A tryptophan, the only one in the target sequence, sits on a helix at a site that mixes hydrophobic side chains with glutamines and charged residues. The target is a predicted transcriptional regulator from Lewinellaceae, or possibly one domain of it, and the binder is a helical miniprotein of 86 residues.

Target sequence: MSKDKNTQPTASELAVLQLLWERGPLSVKEIHEELSKERDVVYTTVLKTMQVMFERGFLSRESQGRKHIYAAAIAREDTQNSLLDTFIDKAFGGSAKELAMRALGNYKTSQSDIDDLKALIDKLENKQK

Starting binder: SDDEELAELRRLIERRAGALVIFIVRARYLNERDFYAADRAMRRDFRELRKRARRSGNEELALHAEGLSMIFRDASAKYRRRFERQ

Computed backbone of the complex, before any changes:
Amino acid sequence: MSKDKNTQPTASELAVLQLLWERGPLSVKEIHEELSKERDVVYTTVLKTMQVMFERGFLSRESQGRKHIYAAAIAREDTQNSLLDTFIDKAFGGSAKELAMRALGNYKTSQSDIDDLKALIDKLENKQK
Amino acid sequence: SDDEELAELRRLIERRAGALVIFIVRARYLNERDFYAADRAMRRDFRELRKRARRSGNEELALHAEGLSMIFRDASAKYRRRFERQ
Repeated sequence: MSKDKNTQPTASELAVLQLLWERGPLSVKEIHEELSKERDVVYTTVLKTMQVMFERGFLSRESQGRKHIYAAAIAREDTQNSLLDTFIDKAFGGSAKELAMRALGNYKTSQSDIDDLKALIDKLENKQK
Repeated sequence: SDDEELAELRRLIERRAGALVIFIVRARYLNERDFYAADRAMRRDFRELRKRARRSGNEELALHAEGLSMIFRDASAKYRRRFERQ
């Protein structure tokens, strides 16, 4: 009843988590280097973001000399499922939502579920022609 | 106007979510050529979606674009393994 999505990561926080889930523990410098390949981002902004994420419980850290090494402290699967549920609900609605969630949230869905979803999607594609 | 641009971005995100579902359902059955063609097109579309959503300043839309792209990358990597196990 009173639950809120204020614990959900921001887009920037999700990008940091994605790197940590994929690469393991990293320093702020390493995260900044990876993010800079794709977007304009200032080191101090990355540092502040990761400090806030640590305070929010999204990251853990260990000191290594004068710097910190950060790791993701929340589970990738739980985070992705929560975001998927929210987004799929808004994108599909109704019965298509149920089928889409089964397919996307579990790649090991039954062939019958997959056939139903494919048929529904094919109908939607033909209507958009 | 900014409102029209956000509305267009919302519709684009919805279309990309639908395309992602189609990709996941169909990728299991595509041959190598068709899989990589679909994968390249999806990769390009999500790159542009993330860039546009980030520039919009709308946090909800930026998060949705990032989340969809992440799900696509996971699915792509999983199905690509079919062609790398020669």

All structures and binding effects described here come from computation, and none has been measured in a laboratory. Every change is made in the binder, and each mutant is compared with the working design, the best sequence up to that point.

What does Asp74→Ser, in the binder's third helix, do to binding?

Result: The change is predicted to be neutral and is not kept. Asp74 forms a salt bridge with target Arg76 and a hydrogen bond with target Gln80, and serine retains only the hydrogen bond. The binder also shifts, so that its Glu59 and Leu63 no longer rest against target Thr10 and Leu83, respectively. The salt bridge appears dispensable.

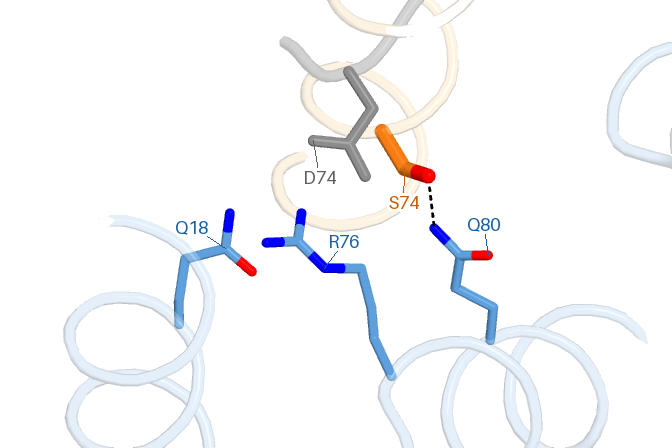
Asp74→Ser is shown near target Gln18, Arg76 and Gln80, with the old side chain in gray, the new one in orange and target residues in blue. Only one of the repeated predictions is pictured each time, with dashes for its possible hydrogen bonds; a bond that most other predictions lack is treated as absent in the text.

How does the binder respond to Met70→Tyr, one turn earlier in that helix?

Result: Predicted binding is about the same, so methionine stays. Met70 lies against target Leu14, Gln18, Gln80 and the tryptophan, Trp21. Tyrosine exchanges Leu14 for Arg76 and keeps the other partners, which suggests that a ring fits here without offering any net advantage.

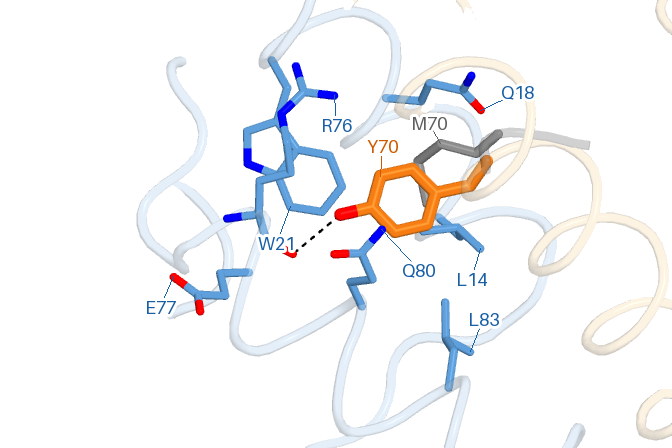
Met70→Tyr is shown among target residues including Leu14, Gln18, Trp21, Arg76 and Gln80.

What follows from Arg54→Asp + Glu59→Ile + Leu63→Phe + Lys78→Ile, across the second and third helices?

Result: This mutant is predicted to bind far more weakly and is discarded. In the working design, Arg54 touches target Arg39 despite their like charges, and Glu59 hydrogen-bonds to the backbone of target Ala11. Leu63 nestles against target Gln8, Ala11 and Leu83, while Lys78 meets target Tyr107. The mutant cannot be placed reliably on the target, and no single change can be blamed.

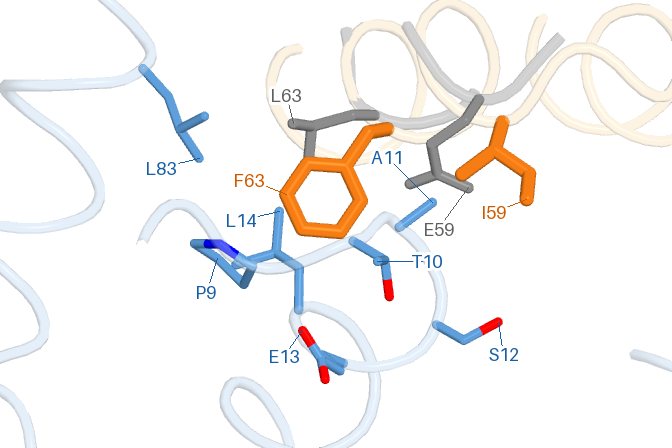
Leu63→Phe and Glu59→Ile are overlaid on the working design's pose near target Thr10, Ala11, Leu14 and Leu83.

Does Arg52→Ala, in the second helix, make a difference?

Result: A neutral effect is predicted, and the working design stands. Neither side chain has a lasting contact with the target, which probably explains why losing the charge matters so little.

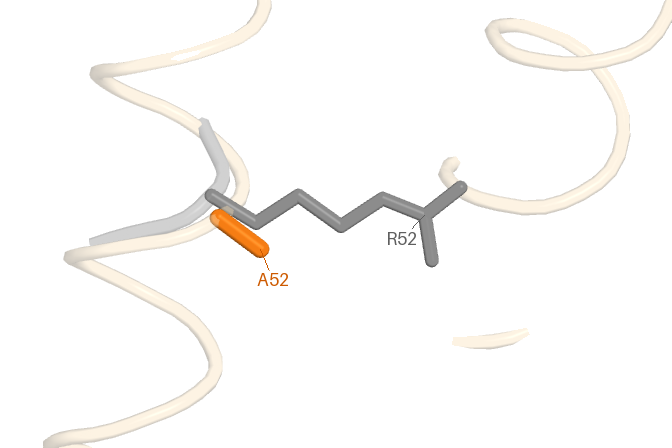
Arg52→Ala is shown with no target residue near enough to draw.

What happens with Asp74→Tyr?

Result: It is predicted to be strongly deleterious and is dropped. Aspartate's links to target Arg76 and Gln80 have no clear replacement, because the mutant's binding arrangement is uncertain. Since serine is tolerated, the bulk of the ring is a likelier cause than the missing charge.

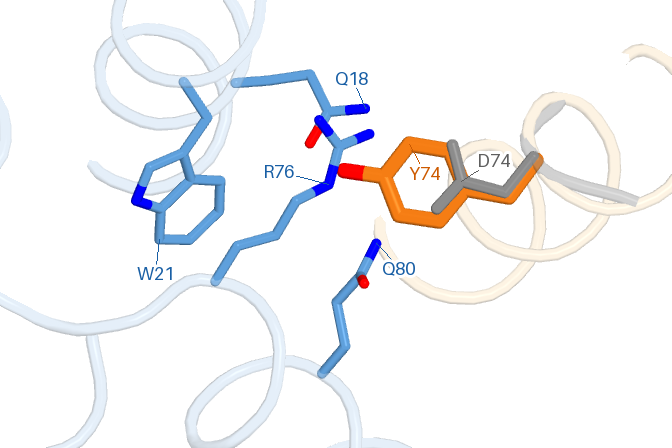
Asp74→Tyr is overlaid on the working design's pose beside target Gln18, Trp21, Arg76 and Gln80.

How does Leu63→His, in the third helix, fare?

Result: Histidine is predicted to weaken binding greatly, so leucine remains. Leucine presents a nonpolar surface to target Gln8, Ala11 and Leu83, whereas the mutant yields no dependable complex. A flat, polar ring plausibly matches this patch poorly.

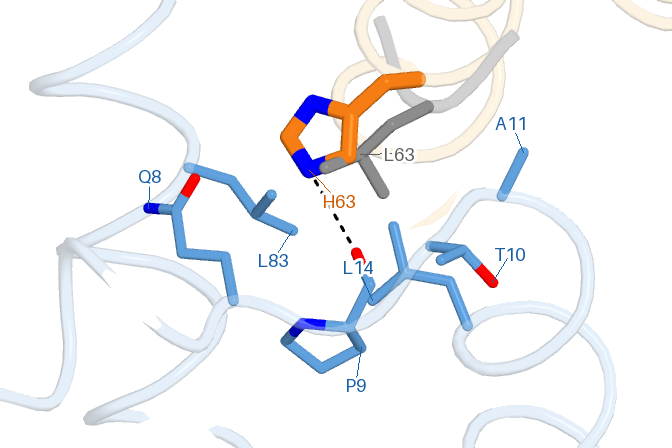
Leu63→His is shown with nearby target residues including Gln8, Ala11, Leu14 and Leu83.

What is the effect of Glu66→Val, a turn further along?

Result: The mutant is predicted to bind more weakly and is set aside. Glu66 leans on target Ala11 and Leu14 while forming a salt bridge with target Arg39. Valine keeps only Leu14. Elsewhere, binder Arg15 gains contact with target Gln128, and binder Arg50 is no longer close to the like charge of Arg39. Neither appears to make up for glutamate's reach and charge.

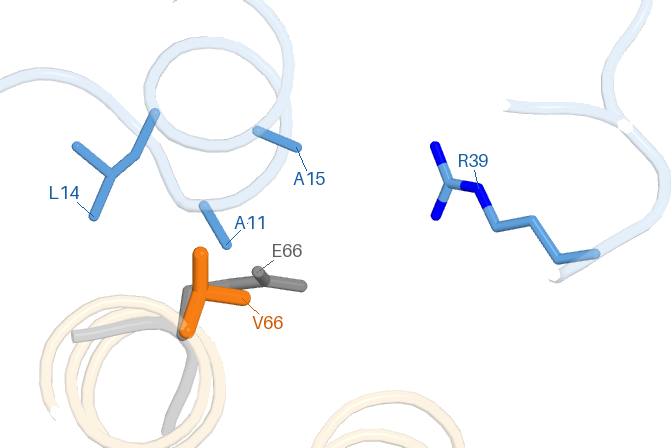
Glu66→Val is shown with target Ala11, Leu14, Ala15 and Arg39.

Does Arg26→Tyr, in the first helix, alter binding?

Result: The change is predicted to be deleterious, and arginine stays. Arg26 has no persistent target partner in the working design, and the mutant's placement is unreliable, so the contacts do not explain this loss.

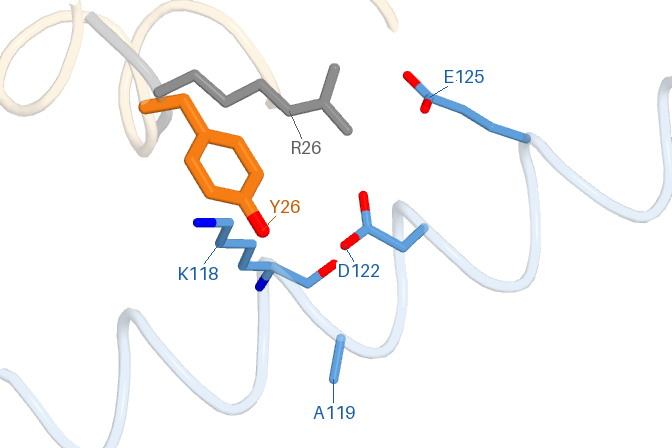
Arg26→Tyr is overlaid on the working design's pose near target Lys118, Ala119, Asp122 and Glu125.

What does Leu63→Trp do?

Result: Tryptophan is predicted to weaken binding and is not adopted. Leucine's fit against target Gln8, Ala11 and Leu83 gives way to a poorly defined complex. The penalty is smaller than with histidine, so size alone is an unlikely explanation. The patch may prefer both nonpolar character and an aliphatic shape.

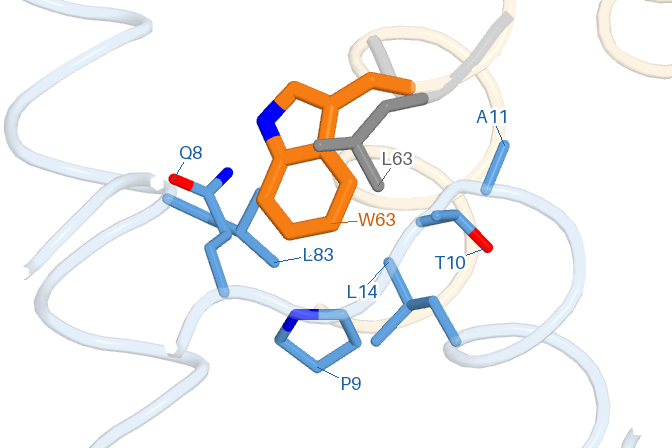
Leu63→Trp is shown with nearby target residues including Gln8, Ala11, Leu14 and Leu83.

How does Arg50→Leu + Glu59→Asp + Glu66→Gly + Leu68→Lys, in the second and third helices, compare with the working design?

Result: Much weaker binding is predicted, and the set is rejected. It removes the side chains that form salt bridges from Arg50 to target Glu38 and from Glu66 to target Arg39. It also shortens Glu59 beside target Thr10 and Ala11, and puts a charge where Leu68 meets target Phe87. Glycine may loosen the helix too, but the mutant has no trustworthy bound structure and these effects cannot be separated.

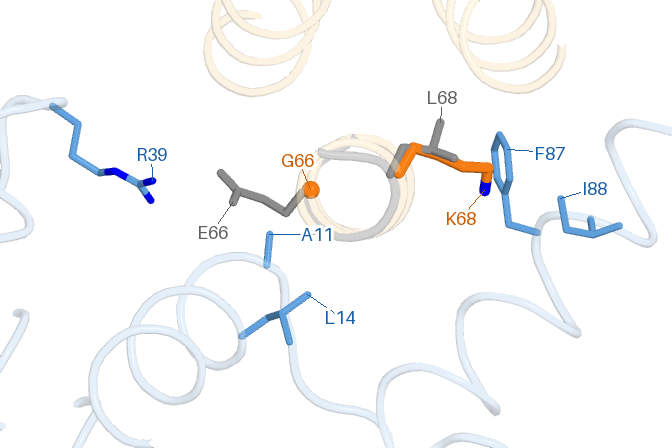
Glu66→Gly and Leu68→Lys are overlaid on the working design's pose near target Ala11, Leu14, Arg39, Phe87 and Ile88.

What comes of Asp74→Arg?

Result: This mutant is predicted to bind far more weakly and is abandoned. A long, positive side chain replaces the acidic partner of target Arg76, and no convincing bound arrangement emerges. Repulsion may contribute, but taken with serine and tyrosine, the simplest inference is that position 74 needs a small residue.

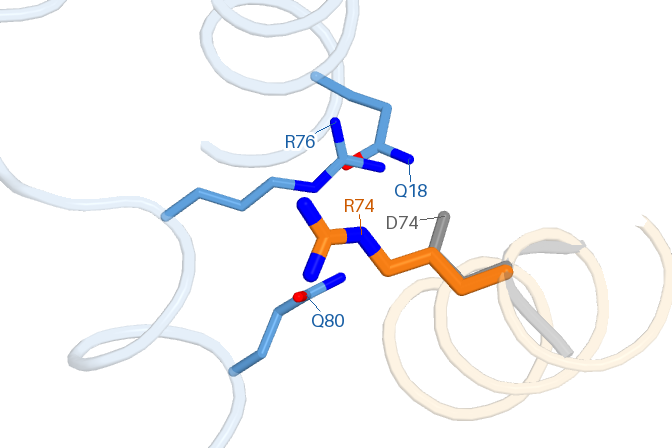
Asp74→Arg is overlaid on the working design's pose beside target Gln18, Arg76 and Gln80.

How does Met70→Ser affect binding?

Result: Serine is predicted to strengthen binding greatly, and this mutant becomes the working design. Methionine's packing against target Leu14, Gln18, Trp21 and Gln80 is replaced by hydrogen bonds to Gln18 and Gln80, including a backbone bond to Gln80. The binder shifts, bringing its Glu14 to target Phe92 and Arg102, and its Ala19 to target Tyr107. Tyrosine also has a hydroxyl yet brings no gain, so serine's small size may be what lets it engage the glutamines and the binder settle differently.

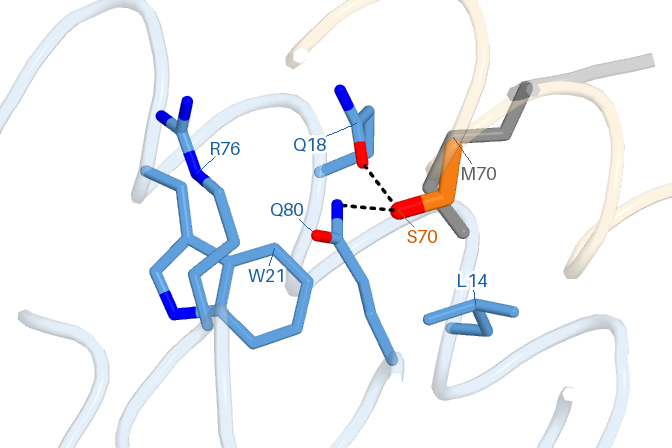
Met70→Ser is shown with target Leu14, Gln18, Trp21, Arg76 and Gln80.

What does the charge reversal Glu14→Lys do in the first helix?

Result: It is predicted to be beneficial and is carried forward. Glutamate touches target Phe92 and forms a salt bridge with target Arg102. Lysine lies along target Ala91, Phe92 and Arg102 and hydrogen-bonds to the Ala91 backbone. The added packing and hydrogen bond apparently outweigh having a like charge near Arg102.

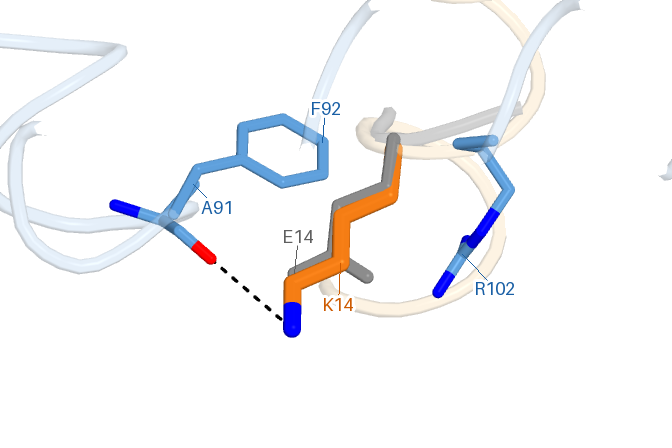
Glu14→Lys is shown with target Ala91, Phe92 and Arg102.

How does Tyr29→Lys, at the end of the first helix, fare?

Result: The mutant is predicted to bind more tightly and takes over as the working design. Tyrosine offers a hydrogen bond to target Asp116. Lysine forms salt bridges with target Asp113 and Asp116 and a hydrogen bond with target Ser112. A positive charge seems to suit this acidic patch better than a neutral hydroxyl.

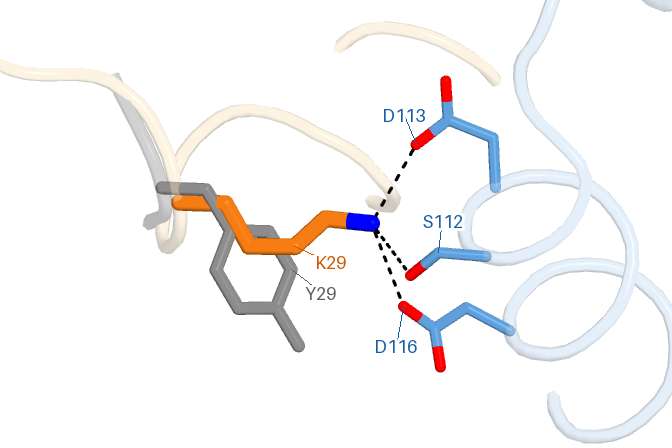
Tyr29→Lys is shown with target Ser112, Asp113 and Asp116.

What is the combined effect of Arg11→Glu + Arg15→Asp + Leu30→Met + Asp74→Ser?

Result: Together they are predicted to strengthen binding, and all are kept. In the first helix, Arg11 and Arg15 only graze target Arg102, with Arg15 also brushing target Asn106. Both acidic replacements form salt bridges with Arg102. Glu11 adds a backbone hydrogen bond to it, and Asp15 hydrogen-bonds to Asn106.

Binder position 30, in a loop, makes no stable target contact either way. Ser74 trades aspartate's packing and salt bridge with target Arg76 for hydrogen bonds to target Arg76 and Gln80. Charge matching around Arg102 is a plausible source of the gain, but no mutant isolates it.

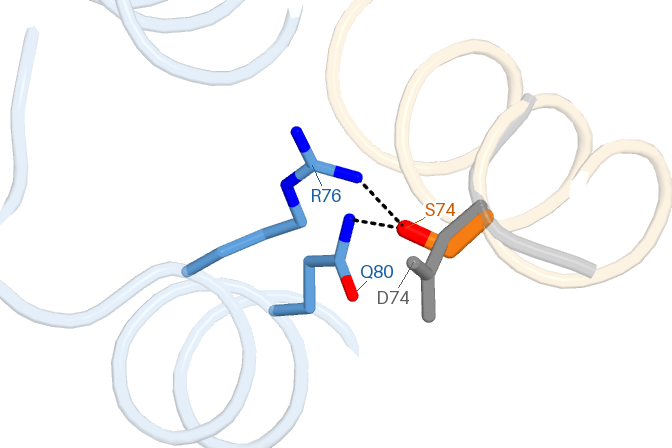
Asp74→Ser is shown with target Arg76 and Gln80.

What happens with Arg73→Ser, in the third helix?

Result: The predicted effect is neutral, and arginine is retained. Arg73 rests against target Gln18 and forms a salt bridge with target Glu22, whereas serine hardly reaches either. The bridge may add little overall, as is common when water competes for charged groups.

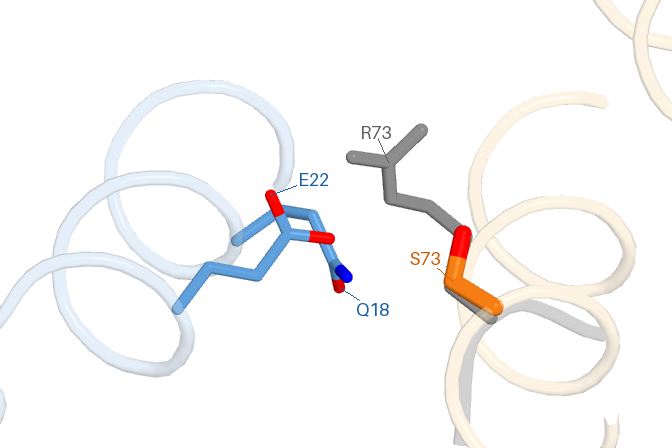
Arg73→Ser is shown with target Gln18 and Glu22.

Does Arg47→His, in the second helix, affect binding?

Result: Binding is predicted to be essentially unchanged, so the working design stands. Both side chains make only glancing contact with target Glu38. Binder Leu63 picks up a contact with target Leu14, without evident benefit.

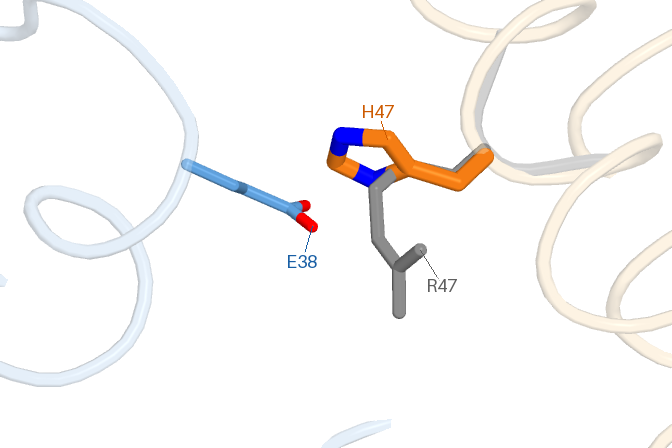
Arg47→His is shown beside target Glu38.

The best design overall carries Arg11→Glu + Glu14→Lys + Arg15→Asp + Tyr29→Lys + Leu30→Met + Met70→Ser + Asp74→Ser. It is predicted to bind far more tightly than the starting binder, and its interface is modelled with confidence.

Final binder: SDDEELAELRELIKDRAGALVIFIVRARKMNERDFYAADRAMRRDFRELRKRARRSGNEELALHAEGLSSIFRSASAKYRRRFERQ

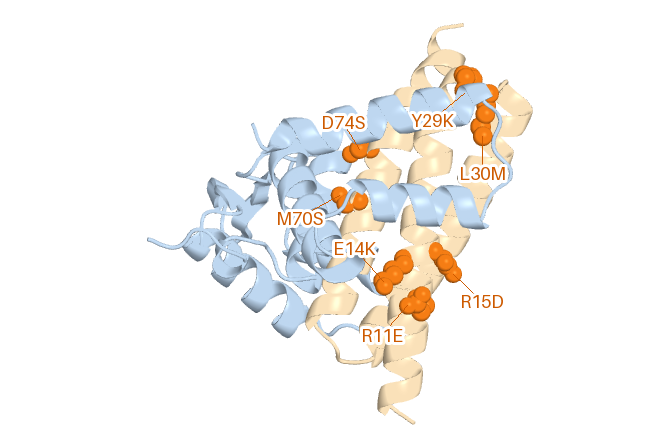
The whole final complex is shown with the target in pale blue, the binder in pale orange and side chains that differ from the start as orange spheres.

The predictions favor a binder that holds this target mainly through its first and third helices. On the third, they favor small polar residues: serine at 70 for target Gln18 and Gln80, and serine or aspartate at 74 for target Arg76 and Gln80. They also favor keeping Leu63 against target Leu83 and Glu66 paired with target Arg39. Binder Leu68 and Ile71 add modelled hydrophobic contact with target Phe87 and Leu84, though neither is tested alone.

On the first helix, the predictions favor lysine at 14 for target Ala91 and Phe92, and lysine at 29 for target Asp113 and Asp116. Acids at 11 and 15, facing target Arg102, are supported only as part of a set. Binder Val21, Ile22 and Val25 supply nonpolar packing, and Arg26 pairs with target Asp113 in the final model. The changes to avoid, by these predictions, are rings at 63, bulky side chains at 74, valine at 66 and tyrosine at 26.